The binder, a 120-residue nanobody, covered a surface of a YCII-related domain-containing protein where helices, strands and connecting loops came together, mixing hydrophobic side chains with polar and charged ones. All structures and effects on binding described here were computed by structure prediction, and none was measured.

Target sequence: MKFLILIYGNPEGRELWNQLSEEQRRESMAGYTELESALSATGELLANESLDDPGLTKQVLVRDGKAVTTDGPFAEIKEQLAGFYLVECDTVERATEIVTQIPEAAFSIVEIRPVRDLSFLR

Starting nanobody: QLQLVESGGGLVQAGGSMRLSCAASGTITGYIVGWHRQAPGKQRELVARILYDFTKYDDSVKGRFTISRDNTKNTVYLQMNSLKVEDTAVYYCAAVKLGMFGSVAGPYYWGQGTQVTVSS

Folding the sequences together gives this model.
Amino acid sequence: MKFLILIYGNPEGRELWNQLSEEQRRESMAGYTELESALSATGELLANESLDDPGLTKQVLVRDGKAVTTDGPFAEIKEQLAGFYLVECDTVERATEIVTQIPEAAFSIVEIRPVRDLSFLR
Amino acid sequence: QLQLVESGGGLVQAGGSMRLSCAASGTITGYIVGWHRQAPGKQRELVARILYDFTKYDDSVKGRFTISRDNTKNTVYLQMNSLKVEDTAVYYCAAVKLGMFGSVAGPYYWGQGTQVTVSS
């Protein structure tokens, strides 16, 4: 089964993170790196990324077959999606265990969303 | 658990200077440490914060206040110069960790506050 683990952050924290040196970022990332390595070793980690500033967001509508774009996120000042893990594991209980190893999980909004298996429709 | 204790507050005349200290019970490396203030009848507001050497100030205190830290003493300072009556408030120290997703990674820790009174 596949699960999408969604992590939410705020713009001030993101700006501050971007001001850190490579060494300071590396120091802050040690727990994340250990988790990523462990999940890769078991084959559970399919993808993970940290998203850029939501101010760089493009909203896209298609009208008469052409893209119409607007800048910025669609949501007001709220916690914005900041990163994700895509995992493949046997149970939601295992996915929940993985979330408890993410440093933000105790203090920030983290969501687990099951990924639909539509492969039988091919 | 991180404990924070503020000191250095008191009574000062307008135009004077004062330095507040926030002593932490453990390492503050990697923590965002901030000074907040709450005047009577007002909401608590961020005055200044520091992470490593990255500082930010409320516009009302820029050029007058300086936040700094001494990691060997696990202490953050707020040097307040050219004090105004409007700076009268209880000043609180707070600390929180920053995570790589730009979110908080840990609880907020708060001190109990120190009173600063600026007389005309």
């Amino acid at each position: 089964m596949k699960f999408l683990i969604l992590i939410y952050g705020n713009p001030e924290g993101r700006e501050l993170w971007n001001q850190l040196s490579e060494e300071q970022r590396r120091e802050s990332m040690a727990g994340y790196t250990e988790l990523e390595s462990a999940l890769s070793a078991t084959g559970e980690l399919l993808a993970n990324e940290s998203l850029d500033d939501p101010g760089l967001t493009k909203q896209v509508l298609v009208r008469d077959g052409k893209a119409v774009t607007t800048d910025g996120p669609f949501a007001e000042i709220k916690e914005q999606l900041a990163g994700f893990y895509l995992v493949e594991c046997d149970t939601v209980e295992r996915a929940t265990e993985i979330v408890t190893q993410i440093p933000e999980a105790a203090f920030s909004i983290v969501e687990i969303r099951p990924v639909r298996d539509l492969s039988f429709l091919r | 658990q991180l404990q924070l204790v503020e000191s250095g507050g008191g009574l000062v005349q307008a135009g004077g200077s004062m330095r507040l200290s926030c002593a932490a019970s453990g390492t503050i490396t990697g923590y965002i440490v901030g000074w907040h203030r709450q005047a009577p009848g007002k909401q608590r507001e961020l005055v200044a914060r520091i992470l490593y050497d990255f500082t930010k100030y409320d516009d009302s205190v820029k050029g007058r206040f300086t936040i700094s830290r001494d990691n060997t003493k696990n202490t953050v300072y707020l040097q307040m110069n050219s004090l105004k009556v409007e700076d009268t408030a209880v000043y609180y120290c707070a600390a929180v960790k920053l995570g790589m997703f730009g979110s908080v990674a840990g609880p907020y820790y708060w001190g109990q506050g120190t009173q600063v009174t600026v007389s005309s």

Numbering ran sequentially along each chain, without an antibody scheme. Each variant made replacements in the best nanobody so far, called the reference, which was initially the starting design.

## Variant 1: positions 101 and 106

Changing phenylalanine 101 to glutamate and glycine 106 to alanine, both in CDR3, weakened the modelled interaction. The ring had rested among target Ile7, Tyr32, Ser50, Ala82, Gly83, Tyr85 and Glu104. The variant could not be placed reliably, but a carboxylate probably suited this largely nonpolar pocket poorly, especially beside a target glutamate.

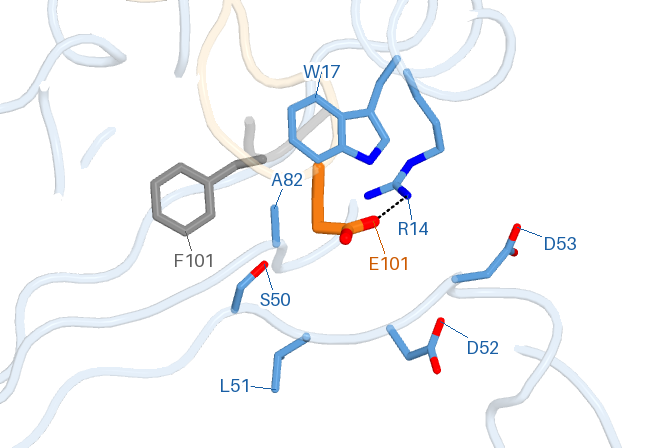
Phenylalanine 101 (gray) to glutamate (orange), with target residues including Arg14, Trp17, Ser50 and Ala82 in blue. Only one of the repeated predictions is pictured each time, with dashes for its possible hydrogen bonds; the discussion ignores those that don't recur across predictions.

## Variant 2: positions 32 and 100

With isoleucine 32 to alanine in CDR1 and methionine 100 to phenylalanine in CDR3, the modelled interaction became much weaker. Binder Ile32 had only grazed target Leu16, whereas Met100 had lain against target Trp17, Met29 and Tyr32. A rigid ring may not have fitted where flexible methionine did, though no dependable structure showed this.

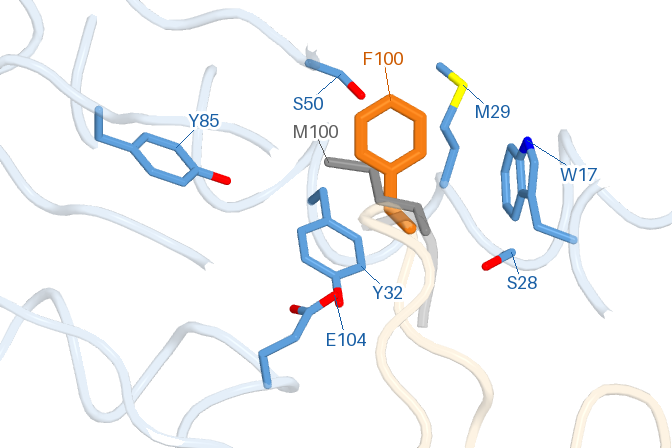
Methionine 100 to phenylalanine, with target Trp17, Met29 and Tyr32.

## Variant 3: position 98

A single CDR3 replacement, leucine 98 to methionine, gave a weaker modelled interaction. Leucine had fitted against Gly13, Leu16 and Trp17 on a target helix, while methionine left the binding geometry uncertain. Since both are hydrophobic, leucine's branched shape apparently mattered.

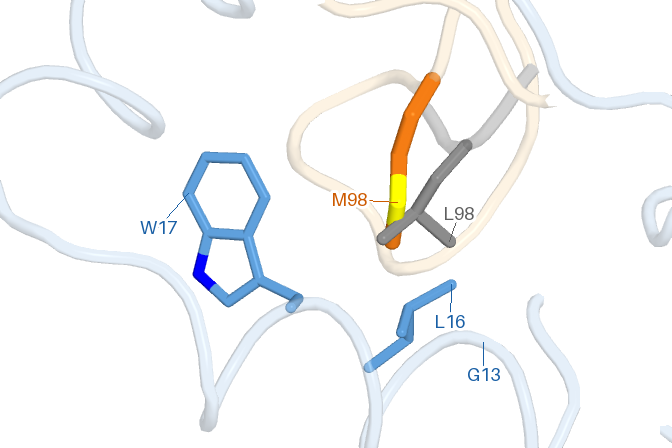
Leucine 98 to methionine, beside target Gly13, Leu16 and Trp17.

## Variant 4: position 108

Changing tyrosine 108 to glutamate in CDR3 strengthened the modelled interaction, and this variant became the reference. Tyrosine had made no consistent contact, but glutamate lay against target Phe107, presumably through the nonpolar stem of its side chain. That gain seemed to outweigh a lost hydrogen bond from the backbone of binder Val104 to target Ser108.

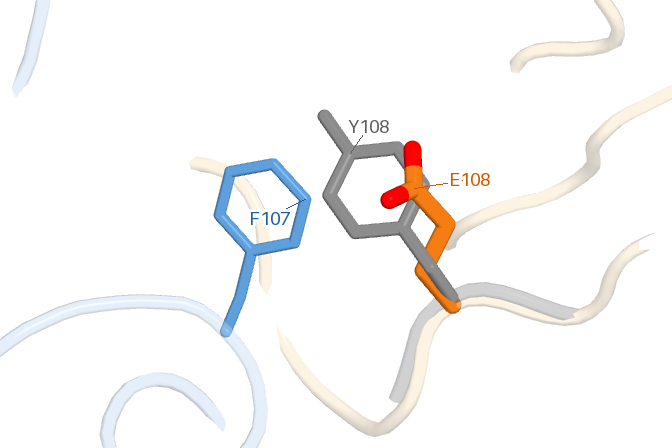
Tyrosine 108 to glutamate near target Phe107, with the old binder overlaid on the new pose.

## Variant 5: positions 96 and 100

Valine 96 to threonine, paired with methionine 100 to leucine, made the modelled interaction weaker. The more polar threonine largely gave up valine's contact with target Phe107. Leucine still met target Trp17, Met29 and Tyr32, but its backbone hydrogen bonding shifted from target Ser50 to Tyr32 and Glu104. Other CDR3 contacts also rearranged, so either replacement could have been responsible.

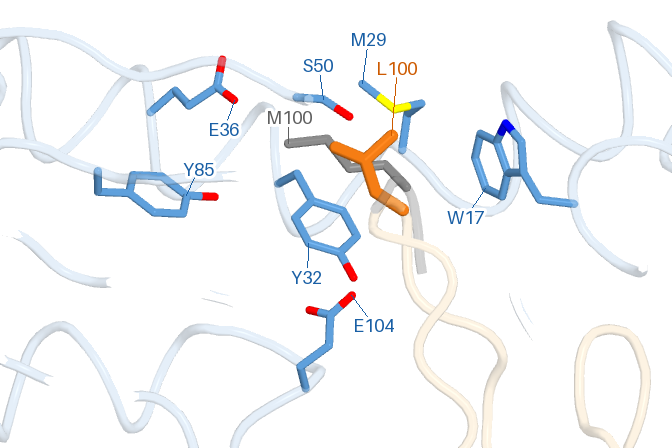
Methionine 100 to leucine, among target Trp17, Met29, Tyr32 and Glu104.

## Variant 6: positions 52 and 101

This variant combined tyrosine 52 to serine in CDR2 with phenylalanine 101 to proline, and its modelled interaction was far weaker. Tyrosine had covered target Leu20 and Gln24, and phenylalanine had filled the pocket. No trustworthy arrangement emerged, but losing both rings plausibly removed much packing, and proline may also have constrained the loop.

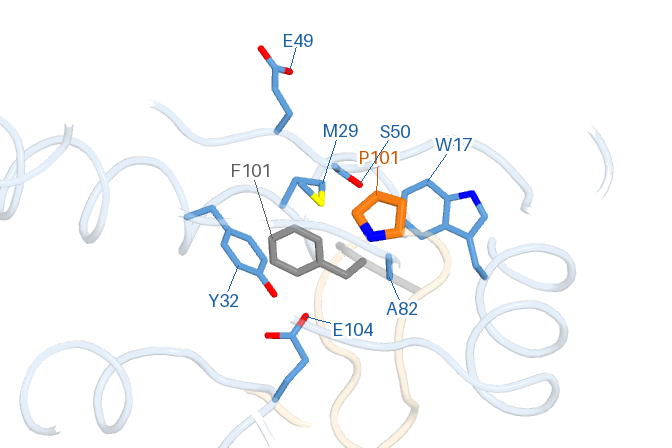
Phenylalanine 101 to proline, with target Tyr32, Ser50, Ala82 and Glu104.

## Variant 7: positions 98 and 101

Changing leucine 98 to isoleucine and phenylalanine 101 to tyrosine greatly weakened the modelled interaction. Isoleucine, which branches closer to the backbone, kept target Gly13 but lost Leu16, Trp17 and a backbone hydrogen bond to target Ser28. Tyrosine retained the pocket contacts and added hydrogen bonds to target Asn48 and Tyr85. Lost helix packing was the more visible explanation, although burying a hydroxyl may also have carried a cost.

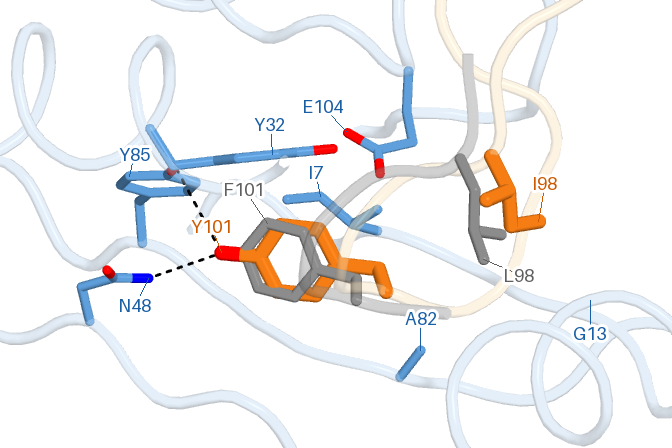
Leucine 98 to isoleucine and phenylalanine 101 to tyrosine, with target Gly13, Tyr32, Asn48 and Tyr85.

## Variant 8: positions 51 and 99

Leucine 51 to valine in CDR2 and glycine 99 to leucine in CDR3 left the modelled interaction weaker. Valine still touched target Leu16, and the new leucine reached target Pro103, Glu104 and Phe107. However, binder Val104 and Ala105 released target Phe107 and Pro103, respectively, and the bond to target Ser28 disappeared. The added bulk may have displaced its neighbours.

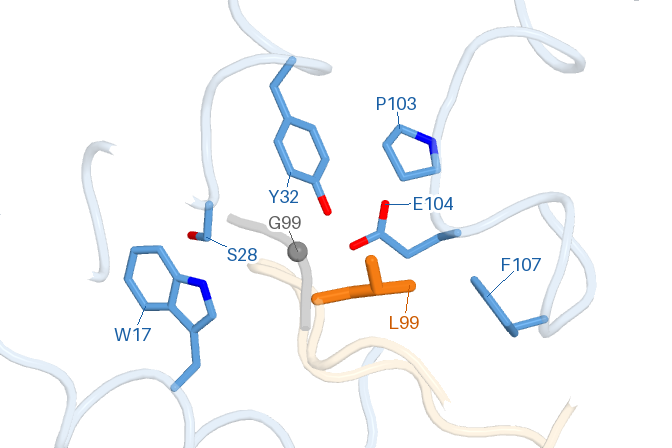
Glycine 99 to leucine, near target Pro103, Glu104 and Phe107.

## Variant 9: positions 54 and 101

After phenylalanine 54 to isoleucine in CDR2 and phenylalanine 101 to alanine, the modelled interaction weakened. Isoleucine preserved the contacts with target Leu16 and Gln19. Alanine only brushed the pocket, and binder Met100 lost target Trp17, making the vacated pocket the likelier cause.

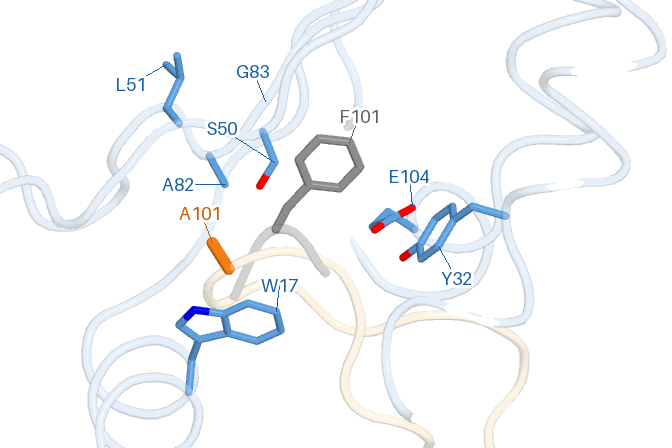
Phenylalanine 101 to alanine, with target Trp17, Tyr32, Ser50 and Ala82.

## Variant 10: positions 98 and 101

Leucine 98 to valine together with phenylalanine 101 to isoleucine produced a much weaker modelled interaction. The original residues had engaged the target helix around Leu16 and the pocket, but their replacements could not be located with confidence. Hydrophobicity alone seemed insufficient when the side chains were shorter and branched beside the backbone.

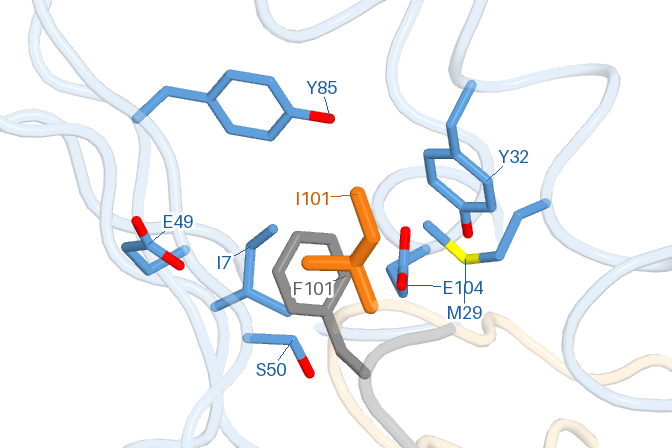
Phenylalanine 101 to isoleucine, with target Ile7, Tyr32 and Tyr85.

## Variant 11: positions 104 and 106

With valine 104 to glutamine and glycine 106 to leucine, the modelled interaction grew far weaker. Valine had rested on target Phe107, which the polar glutamine merely skimmed. The backbone hydrogen bond at binder position 106 moved from target Pro103 to Phe107, and binder Ala105 and Glu108 lost their packing. Looser coverage of this patch probably contributed.

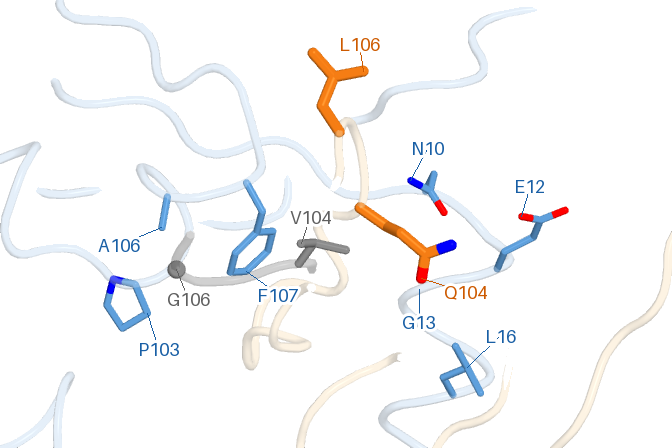
Valine 104 to glutamine and glycine 106 to leucine, with target Asn10, Pro103 and Phe107.

## Variant 12: positions 29 and 54

Threonine 29 to arginine in CDR1 and phenylalanine 54 to isoleucine gave a stronger modelled interaction, and both were carried into the reference. Threonine had scarcely reached target Glu27, whereas the long, positively charged arginine formed a salt bridge with it. Isoleucine again kept target Leu16 and Gln19, while binder Leu51 gained target Leu20. The salt bridge was a plausible source of the gain, but arginine was never tested alone.

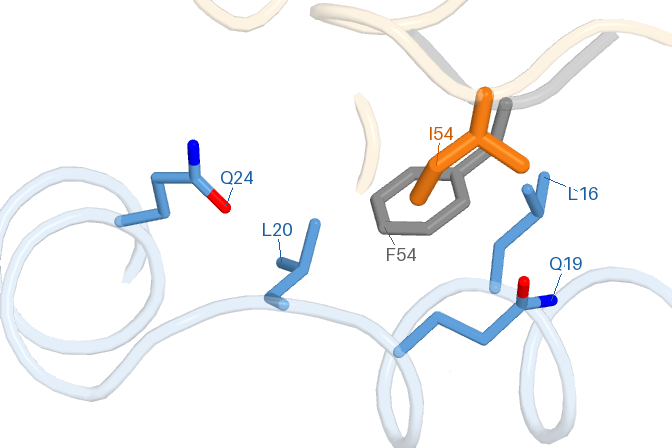
Phenylalanine 54 to isoleucine, beside target Leu16, Gln19 and Leu20.

## Variant 13: positions 105 and 106

Changing alanine 105 to glycine and glycine 106 to arginine made the modelled interaction stronger, setting a new reference. Position 105 touched the target only lightly before and after, and the backbone at 106 exchanged its hydrogen bond to target Pro103 for one to Phe107. Binder Val96 and Leu98 gained packing against target Phe107 and Leu20, respectively, and binder Gly102 bonded to the backbone of target Asn10. Relocating the glycine may have let CDR3 settle better, offsetting lost polar links from binder Tyr52 and Lys56 to target Glu27 and Glu12.

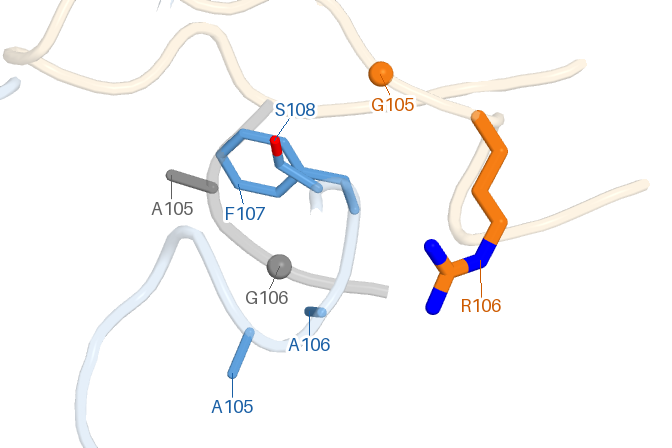
Alanine 105 to glycine and glycine 106 to arginine near target Ala106, Phe107 and Ser108, with the old binder overlaid on the new pose.

## Variant 14: positions 32 and 102

Isoleucine 32 to leucine, combined with glycine 102 to asparagine, weakened the modelled interaction. Leucine maintained contact with target Leu16. Glycine had formed backbone hydrogen bonds with target Asn10 and Arg14; asparagine kept only the first and leaned against target Arg14 and Trp17. Its side chain may have disturbed a close approach between backbones.

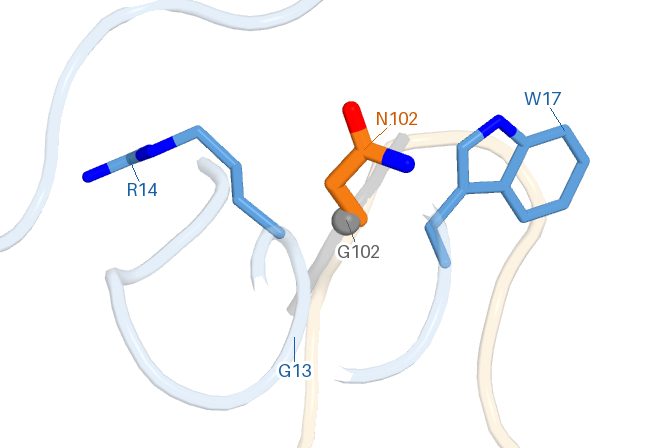
Glycine 102 to asparagine, with target Gly13, Arg14 and Trp17.

## Variant 15: positions 52 and 106

Following tyrosine 52 to serine and arginine 106 to methionine, the modelled interaction was much weaker. The small serine lost target Leu20 and hardly reached Gln24, while methionine lacked the backbone hydrogen bond to target Phe107. Both losses could have contributed, though the contacts did not explain why a side-chain change broke a backbone bond.

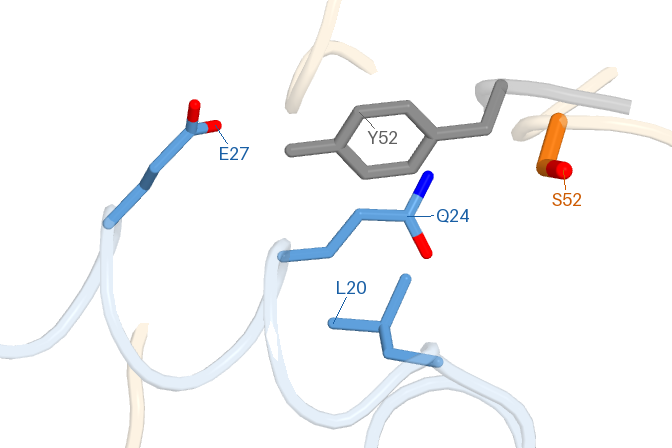
Tyrosine 52 to serine, near target Leu20, Gln24 and Glu27.

## Variant 16: positions 101 and 106

Phenylalanine 101 to alanine with arginine 106 to glycine sharply weakened the modelled interaction. Alanine made backbone hydrogen bonds to target Asn10 and Glu104 but surrendered most of the pocket, and glycine lost the bond to target Phe107. Binder Leu98 also slipped off target Gly13 and Trp17, suggesting a disturbance along much of CDR3.

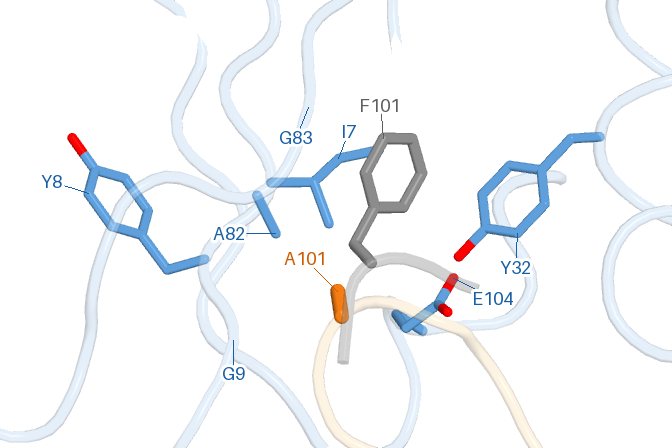
Phenylalanine 101 to alanine, with target Ile7, Tyr32, Ala82 and Glu104.

## The resulting design and the target's preferences

Variant 13 was the best overall, with a confidently predicted interface and a far stronger modelled interaction than the start. It carried threonine 29 to arginine, phenylalanine 54 to isoleucine, alanine 105 to glycine, glycine 106 to arginine and tyrosine 108 to glutamate.

Final nanobody: QLQLVESGGGLVQAGGSMRLSCAASGTIRGYIVGWHRQAPGKQRELVARILYDITKYDDSVKGRFTISRDNTKNTVYLQMNSLKVEDTAVYYCAAVKLGMFGSVGRPEYWGQGTQVTVSS

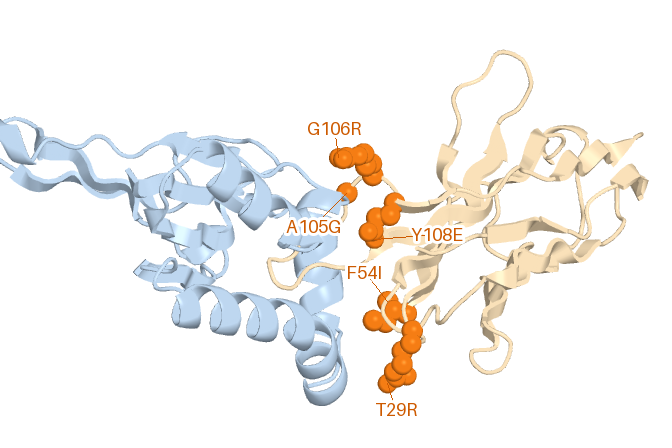
The final complex, with the target pale blue, the binder pale orange and side chains differing from the start as orange spheres.

The predictions favored a hydrophobic CDR3 core: Leu98 against the target helix, flexible Met100 beside target Trp17, Met29 and Tyr32, and the Phe101 ring in the pocket. In CDR2 they favored aromatic Tyr52 over target Leu20, while position 54 accommodated phenylalanine or isoleucine. Around this core, the preferred design had a positive charge at 29 facing target Glu27, Gly102 close to the target backbone, and Val96, the Gly105–Arg106 pair and Glu108 around target Phe107.

Only the replacements of leucine 98 to methionine and tyrosine 108 to glutamate were tested alone, so the other preferences remained inferences. Within that limit, the predictions argued against reshaping binder Leu98 or Met100, making 101 smaller or more polar, shrinking 52, putting polar side chains at 96 or 104, and adding bulk at Gly99 or Gly102.